Target, a CASTOR ACT domain-containing protein from Intestinibaculum porci: MNINLIPDLMSVSTIADPSEVDFSQPYTFLSVSKENMTLICPMDYTPEHTILREDGWKGFKFADTLYTCNAGALSTISSVLDEAGIPIIMTSDVNMDYIFLKEEHFTKALYTLEQNGCKITNEMGDTTA

Starting nanobody: QVQLVESGGGLVQPGGSLRLSCAASGIGISGSILGWYRQAPGKQRELVARSYSEDEHFYADSVKGRFTISRDNDKSTVYLQMNSLKPEDTAVYYCNILYIDYRPGRLEESWGQGTQVTVSS

Folding the sequences together gives this model.
Amino acid sequence: MNINLIPDLMSVSTIADPSEVDFSQPYTFLSVSKENMTLICPMDYTPEHTILREDGWKGFKFADTLYTCNAGALSTISSVLDEAGIPIIMTSDVNMDYIFLKEEHFTKALYTLEQNGCKITNEMGDTTA
Amino acid sequence: QVQLVESGGGLVQPGGSLRLSCAASGIGISGSILGWYRQAPGKQRELVARSYSEDEHFYADSVKGRFTISRDNDKSTVYLQMNSLKPEDTAVYYCNILYIDYRPGRLEESWGQGTQVTVSS
Repeated sequence: MNINLIPDLMSVSTIADPSEVDFSQPYTFLSVSKENMTLICPMDYTPEHTILREDGWKGFKFADTLYTCNAGALSTISSVLDEAGIPIIMTSDVNMDYIFLKEEHFTKALYTLEQNGCKITNEMGDTTA
Repeated sequence: QVQLVESGGGLVQPGGSLRLSCAASGIGISGSILGWYRQAPGKQRELVARSYSEDEHFYADSVKGRFTISRDNDKSTVYLQMNSLKPEDTAVYYCNILYIDYRPGRLEESWGQGTQVTVSS
């Protein structure tokens, strides 16, 4: 199973006004609930006015084949990281699953995933072919 | 400017040993993820070994038990000890570093120039 590293350091913030969000940037995720509007995006694109802001998050993405009905890659990955004591945020789009975690857990997370059969690749610089 | 320079390649007989070195400049290697990759003629580059810390390492199945990755933070150097070499280990071996550049807050990757390892009778 291939896991791609998102190169940008991410911010997780609570915001009040979505009009400040630059949705033209990749890796921009907005969750809206009755209680919160939560934004995950690269640190450089975080709006100036946040209610709470937490920087230093790292992201991983991987293809989730929603139509295969297998025990999902997301379920396996989240279980492995949970057993290692690594807190995560999970989200998805139609083709990809995403996991975000604090940078202090980054190398342990990658090690744990690779020991469990994941192939780790860098989005910017594919290691070859 | 991060730069990696591999050395220690050469010609060796099957069953022999070699030790590759990769010297890093422009960054300390503590806190970085270091790797060795190889590319045989006509094949794709493949991961050989990766070091996440002094104690946490990963090895490809084809080299597990024969190759050992290690690092010397004081010398900013990562090593690949290759034992029980086989003809199928013949390739150009590349060093790789994955590190966080905190300005602009981004994961970056650098490669060495490669060193040839040839295992033949």

The target site combined a helical face (Glu103 to Gln115), strand residues including Leu5 and Asn122, and loops including Pro7 to Leu9. The nanobody's CDR2 lay against the helix, and CDR3 ran along Pro7 to Leu9. All structures were predicted, and the binding outcomes were computed from them, not measured. Numbering runs sequentially along each chain, not by an antibody scheme. Substituted residues are the binder's, and the residues they touched are the target's.

The first step put tyrosine in place of Glu56 and Ile100, and methionine in place of Arg106. Glu56 had rested on Tyr111 and Ile100 on Leu9, while Arg106 had touched Pro7 and formed a salt bridge with Asp8. The variant was predicted to fall far short of the starting design. No reliable pose emerged, so added bulk and lost charge were both possible causes.

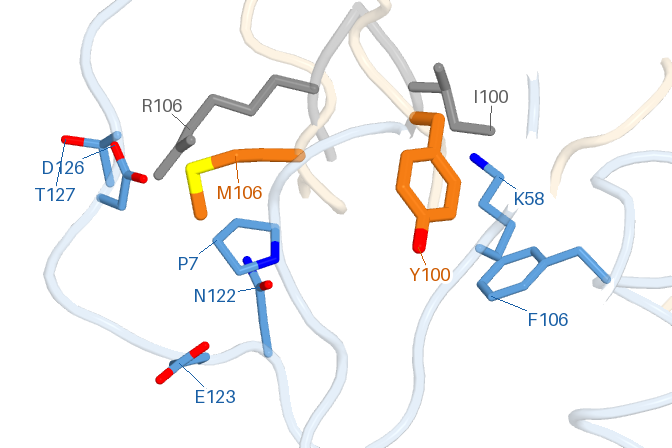
Methionine at 106 and tyrosine at 100 near target Pro7, Lys58 and Asn122, with old side chains gray, new ones orange and target residues blue. In every panel, a dashed line is a polar contact in that particular model; only those that persist from model to model count as bonds in the text.

The next step put leucine in place of Glu56 (on Tyr111) and His57 (backbone hydrogen bond to Gln115), and arginine in place of Gly105 (backbone hydrogen bond to Leu9). The predicted verdict was stabilizing, and this became the best design so far. Leu56 stayed on Tyr111, Leu57 grazed Tyr111 and Gln115, and binder Tyr102 lost its packing on Glu103. Arg105 kept the backbone bond and also lay against Leu9, plausibly filling space that glycine left empty, though no substitution was tested alone.

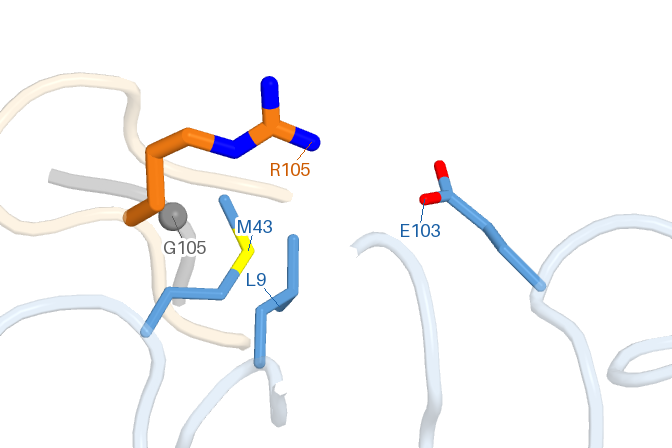
Arginine at 105 beside target Leu9, Met43 and Glu103.

Leucine then went in place of Ile33, which had touched Thr107, and glutamine in place of Leu56, on Tyr111. With these applied, modelled binding weakened sharply. The complex could not be placed with confidence, leaving no contacts to explain why.

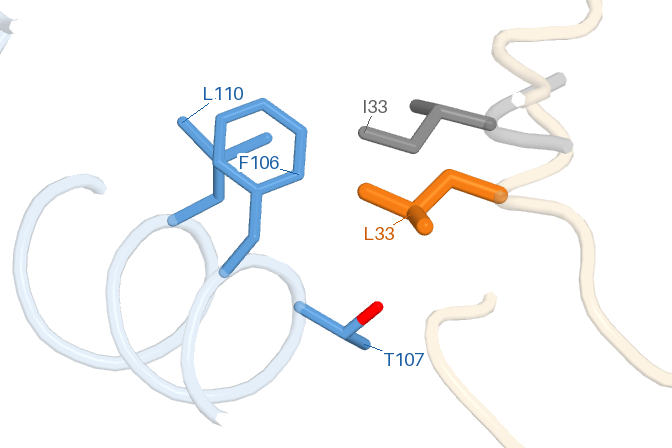
Leucine at 33 near target Phe106, Thr107 and Leu110.

Glutamate went in place of Leu56, on Tyr111, and isoleucine in place of Pro104, which had grazed Asp44. For predicted binding the pair was beneficial, and the best design so far now carried Leu57, Ile104 and Arg105, with Glu56 restored. Both positions kept their contacts. Elsewhere, binder Arg105 gained a salt bridge with Asp44, and binder Tyr102 gained packing on Leu9 and a hydrogen bond to Glu103. Removing the rigid proline may have let CDR3 settle, though glutamate could also have contributed.

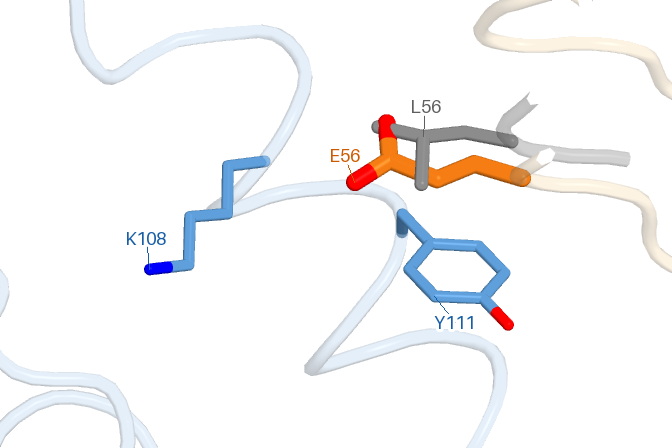
Glutamate at 56 beside target Lys108 and Tyr111.

The following step put isoleucine in place of Phe58 (on Glu114), aspartate in place of Tyr102 (on Leu9 and Glu103) and methionine in place of Arg106 (on Pro7 and Asp8). These seemed to hurt modelled binding. Ile58 reached Tyr111, Glu114 and Gln115, but Asp102 held no lasting contact, and Met106 touched Pro7 and Asp8 without a salt bridge. Binder Arg105 also came near the like-charged target Arg53. The lost polar bonds probably outweighed the new packing.

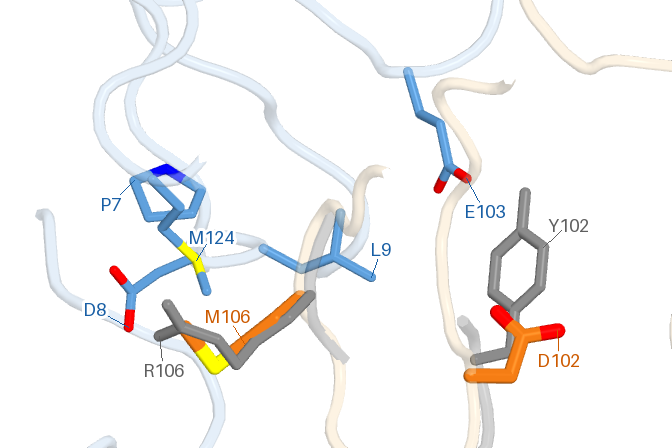
Methionine at 106 and aspartate at 102 near target Pro7, Asp8, Leu9 and Glu103.

Next came leucine in place of Ile100 (on Leu9), lysine in place of Arg105 (on Leu9, Met43 and Asp44) and methionine in place of Arg106 (on Pro7 and Asp8). The binder was predicted to underperform the best design so far. Leu100 added Lys58 and Lys105 kept arginine's contacts, so suspicion fell on the missing Asp8 salt bridge. Binder Trp111 also left Thr128.

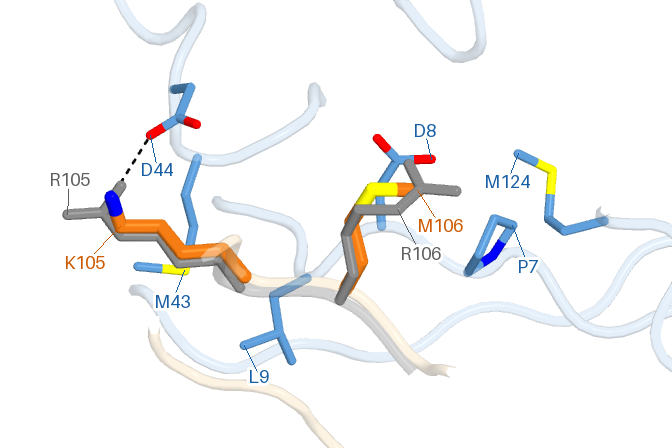
Lysine at 105 and methionine at 106 near target Asp8, Leu9, Met43 and Asp44.

Leucine went in place of Arg50 (salt bridge with Glu114), glutamate in place of Tyr102 (on Leu9 and Glu103) and arginine in place of Leu107 (on Leu5, Pro7 and Phe106). The computed verdict was strongly destabilizing. No dependable pose was found. Each substitution was a plausible cause: one removed a charge pair, one set acid near acid, and one brought charge to a hydrophobic patch.

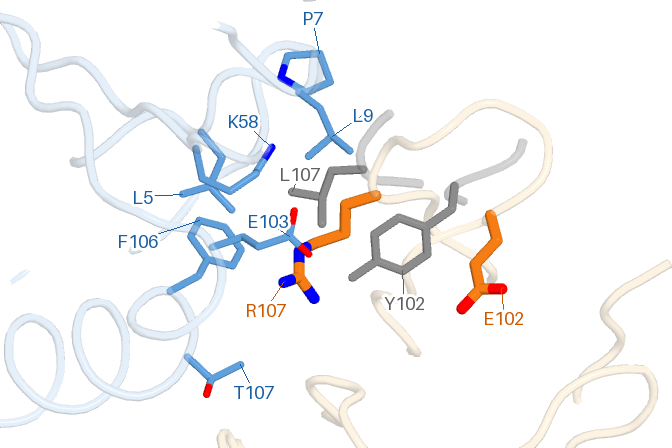
Arginine at 107 and glutamate at 102, overlaid on the earlier design's pose, near target Leu5, Pro7, Glu103 and Phe106.

Another step put glycine in place of Ser30, threonine in place of Ser53 and leucine in place of Glu108, none of which had held a lasting contact. Binding was expected to persist about unchanged. Thr53 brushed Thr107, Leu108 brushed Asn122 and Asp126, and binder Glu109 gained packing on Asn122, while binder Ile33 and Trp111 lost their contacts. These positions were probably peripheral.

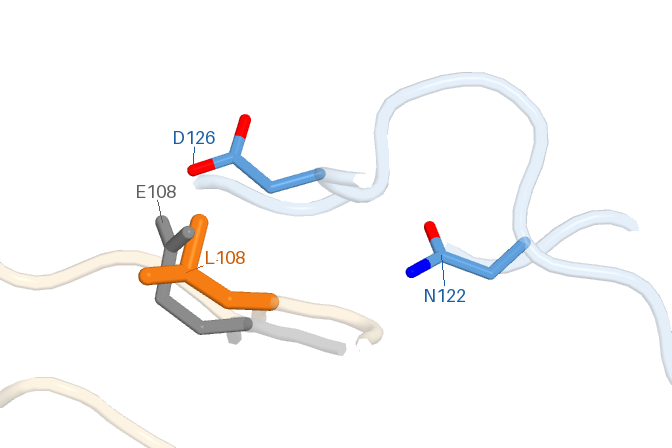
Leucine at 108 near target Asn122 and Asp126.

Asparagine went in place of Tyr52, valine in place of Glu56 (on Tyr111) and phenylalanine in place of Leu57 (backbone bond to Gln115). Tyr52 had covered Thr107, Leu110, Tyr111 and Glu114, hydrogen-bonding to the last. For predicted binding, the set was very harmful. The pose became uncertain, perhaps because asparagine was too small to cover the helix as the ring had.

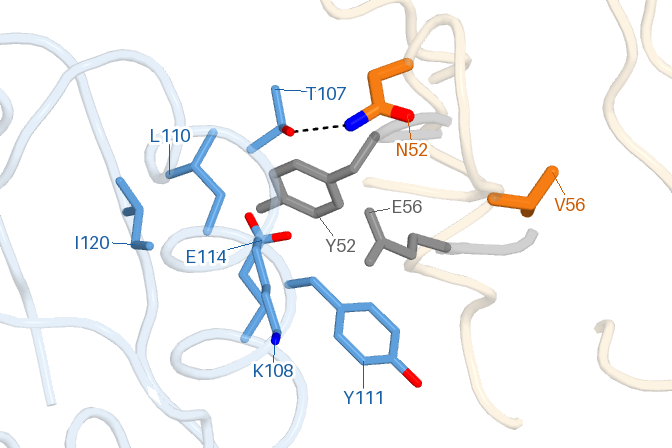
Asparagine at 52 and valine at 56 near target Thr107, Leu110, Tyr111 and Glu114.

Leucine in place of Arg50 (paired with Glu114) was then combined with phenylalanine in place of Leu57 (bonded to Gln115). These appeared to hurt modelled binding badly. Leu50 made no lasting contact, Phe57 only skimmed Tyr111 and Gln115, and binder Tyr52 lost its hydrogen bond to Glu114. That acid thus lost both polar partners, a likely cause.

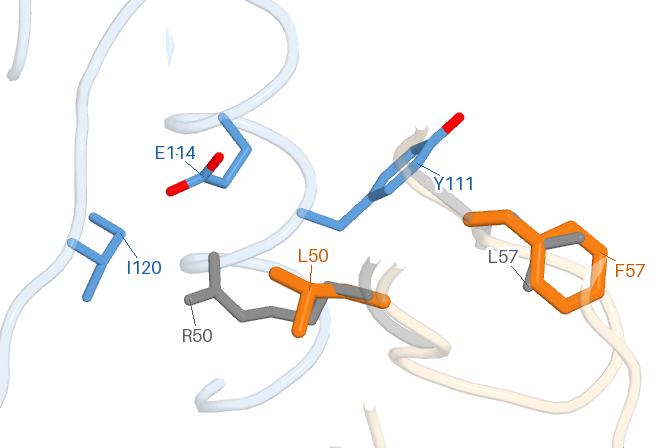
Phenylalanine at 57 and leucine at 50 near target Tyr111, Glu114 and Ile120.

Proline went in place of Arg50 and alanine in place of Phe58, both of which had engaged Glu114. The binder was predicted to fall far below the best design so far. Its placement was unresolved. Besides removing contacts with Glu114, the proline may have distorted the binder's strand.

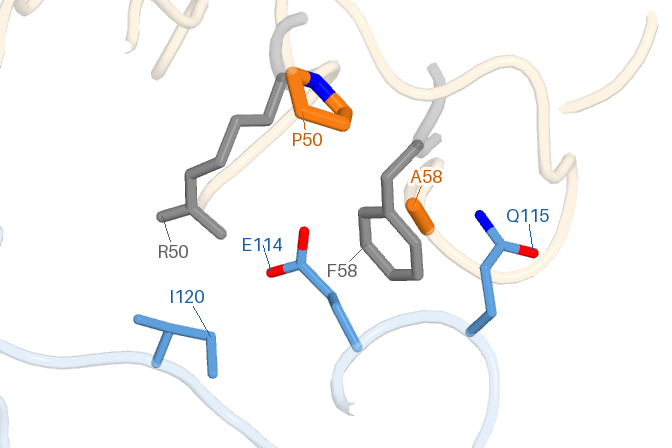
Proline at 50 and alanine at 58, overlaid on the earlier design's pose, near target Glu114, Gln115 and Ile120.

The next step put isoleucine in place of Leu98 (grazing Leu5), leucine in place of Arg105 (on Leu9, Met43 and Asp44) and tyrosine in place of Glu109 (hydrogen bond to Asn122). The predicted verdict was neutral. Ile98 and Tyr109 both reached Ala129. Leu105 lost the salt bridge but kept the backbone bond and the packing on Leu9 and Met43, suggesting that the charge was dispensable or that new contacts compensated.

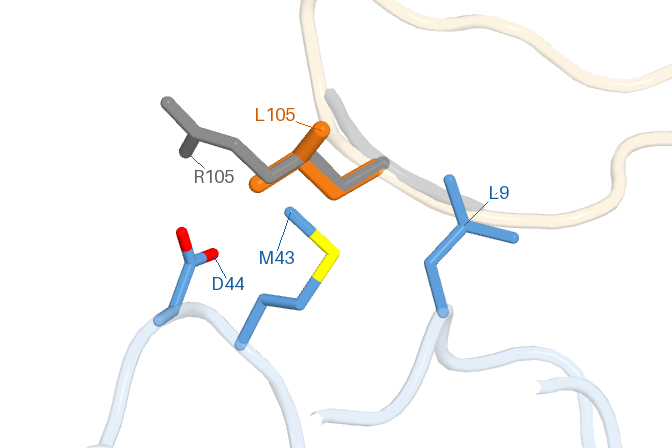
Leucine at 105 beside target Leu9, Met43 and Asp44.

Glutamate went in place of Asp55 and leucine in place of Glu108, neither of which had stayed in touch with the target. Modelled binding held about level. The new side chains also stayed clear, which probably explained the indifference.

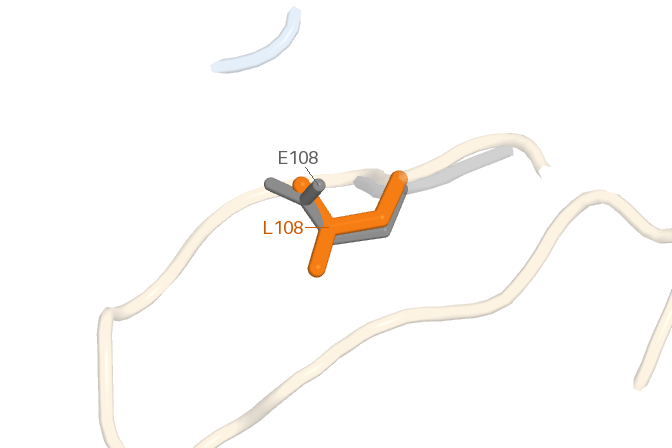
Leucine at 108, with no target residue close enough to be drawn.

Aspartate then went in place of Ser53, which lacked a lasting contact, and methionine in place of Leu98, which had grazed Leu5. For predicted binding, this was inconsequential. Asp53 stayed free, Met98 lay against Leu5 and Asn122, and binder Trp111 left Thr128, apparently an even trade.

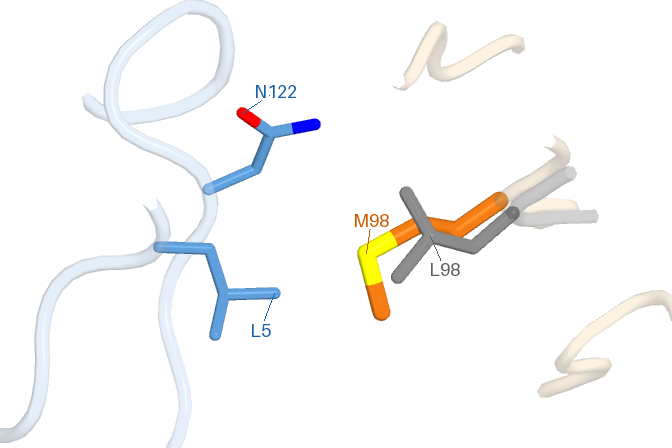
Methionine at 98 beside target Leu5 and Asn122.

Leucine went in place of Phe58 (on Glu114), and valine in place of both Leu98 (grazing Leu5) and Tyr102 (on Leu9 and Glu103). These seemed to hurt computed binding severely. Leu58 only brushed Glu114 and Gln115, neither valine held a contact, and binder Arg105 again neared target Arg53. The smaller side chains probably lacked the reach of the two rings.

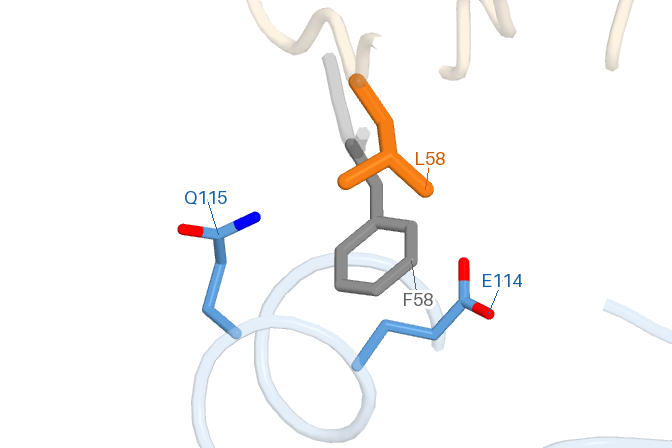
Leucine at 58 near target Glu114 and Gln115.

Lysine went in place of both Ile104, which had grazed Asp44, and Leu107, which had sat on Leu5, Pro7 and Phe106. The binder was predicted to trail the best design so far by a wide margin. No trustworthy pose resulted. As with arginine at 107, the hydrophobic patch may have rejected a charge.

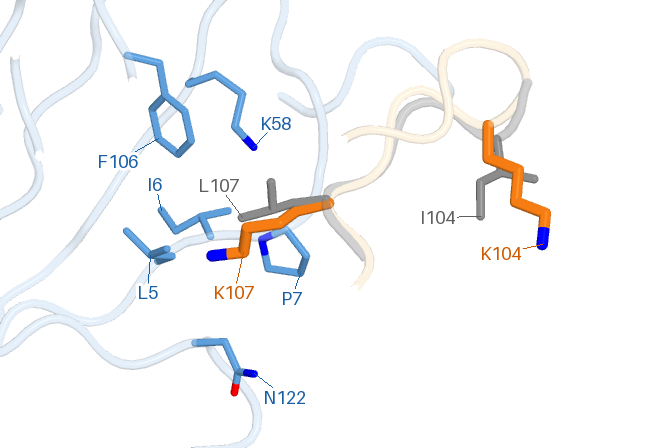
Lysines at 107 and 104, overlaid on the earlier design's pose, near target Leu5, Pro7 and Phe106.

Asparagine went in place of Arg50 (paired with Glu114), tyrosine in place of Glu56 (on Tyr111) and phenylalanine in place of Arg105 (on Leu9, Met43 and Asp44). The computed verdict was strongly destabilizing. Asn50 hydrogen-bonded to Glu114, Tyr56 added Lys108, and Phe105 kept Leu9 and Met43, but both salt bridges vanished. Since leucine at 105 had been tolerated, losing the Glu114 bridge seemed the likelier cause.

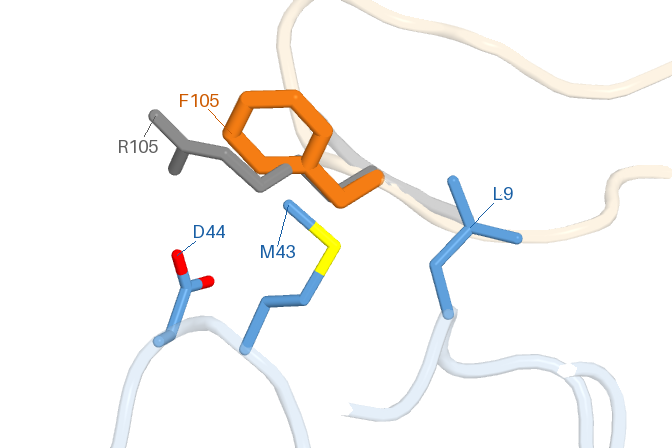
Phenylalanine at 105 beside target Leu9, Met43 and Asp44.

Glutamine went in place of Glu56 (on Tyr111) and isoleucine in place of Leu57 (backbone bond to Gln115). Binding was expected to stay much the same. Both contacts survived, so neither seemed to require the exact side chain. Glutamine's tolerance here pointed to leucine at 33 as the likelier cause of the earlier drop.

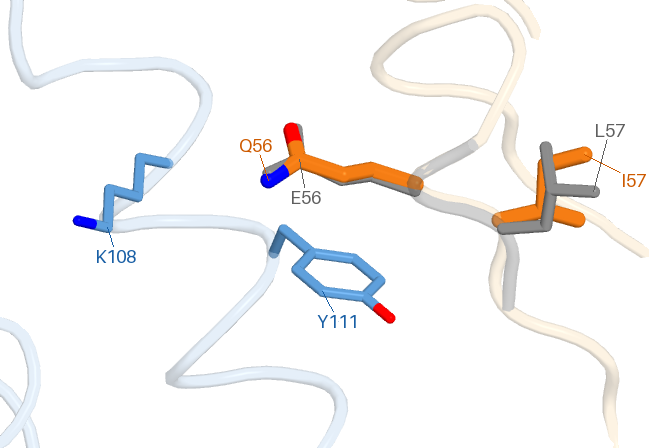
Glutamine at 56 and isoleucine at 57 near target Lys108 and Tyr111.

The best design overall came from the fourth step, with leucine in place of His57, isoleucine in place of Pro104 and arginine in place of Gly105. It had a confidently modelled interface and was predicted to bind far better than the start.

Final sequence: QVQLVESGGGLVQPGGSLRLSCAASGIGISGSILGWYRQAPGKQRELVARSYSEDELFYADSVKGRFTISRDNDKSTVYLQMNSLKPEDTAVYYCNILYIDYRIRRLEESWGQGTQVTVSS

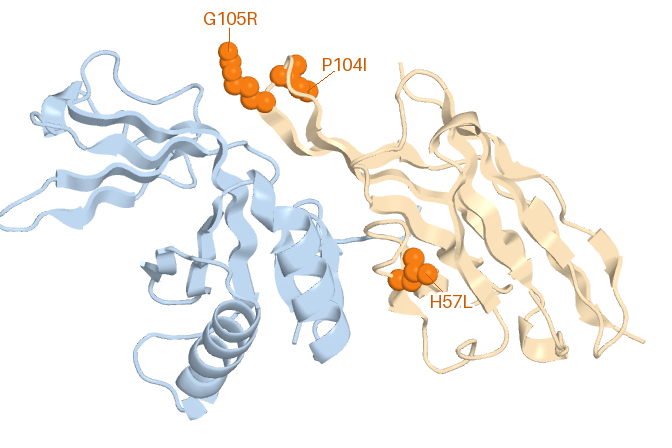
The whole final complex, with the target pale blue, the binder pale orange and side chains that differ from the start as orange spheres.

The predictions favored two anchoring regions, though every inference came from combined substitutions. Against the target helix, they favored binder Arg50 pairing with Glu114, aromatic rings at 52 and 58, and isoleucine at 33. In CDR3, they favored tyrosine at 102 for target Leu9 and Glu103, a positive charge at 106 for Asp8, and leucine at 107 for Leu5, Pro7 and Phe106. Arginine or leucine at 105 served to cover target Leu9 and Met43, alongside isoleucine at 104, with the backbone bonds to Pro7 and Leu9 intact. Binder positions 30, 53, 55, 98 and 108 tolerated some change. The predictions argued against removing the charges at 50 or 106, shrinking the interface rings, or putting a charge at 107.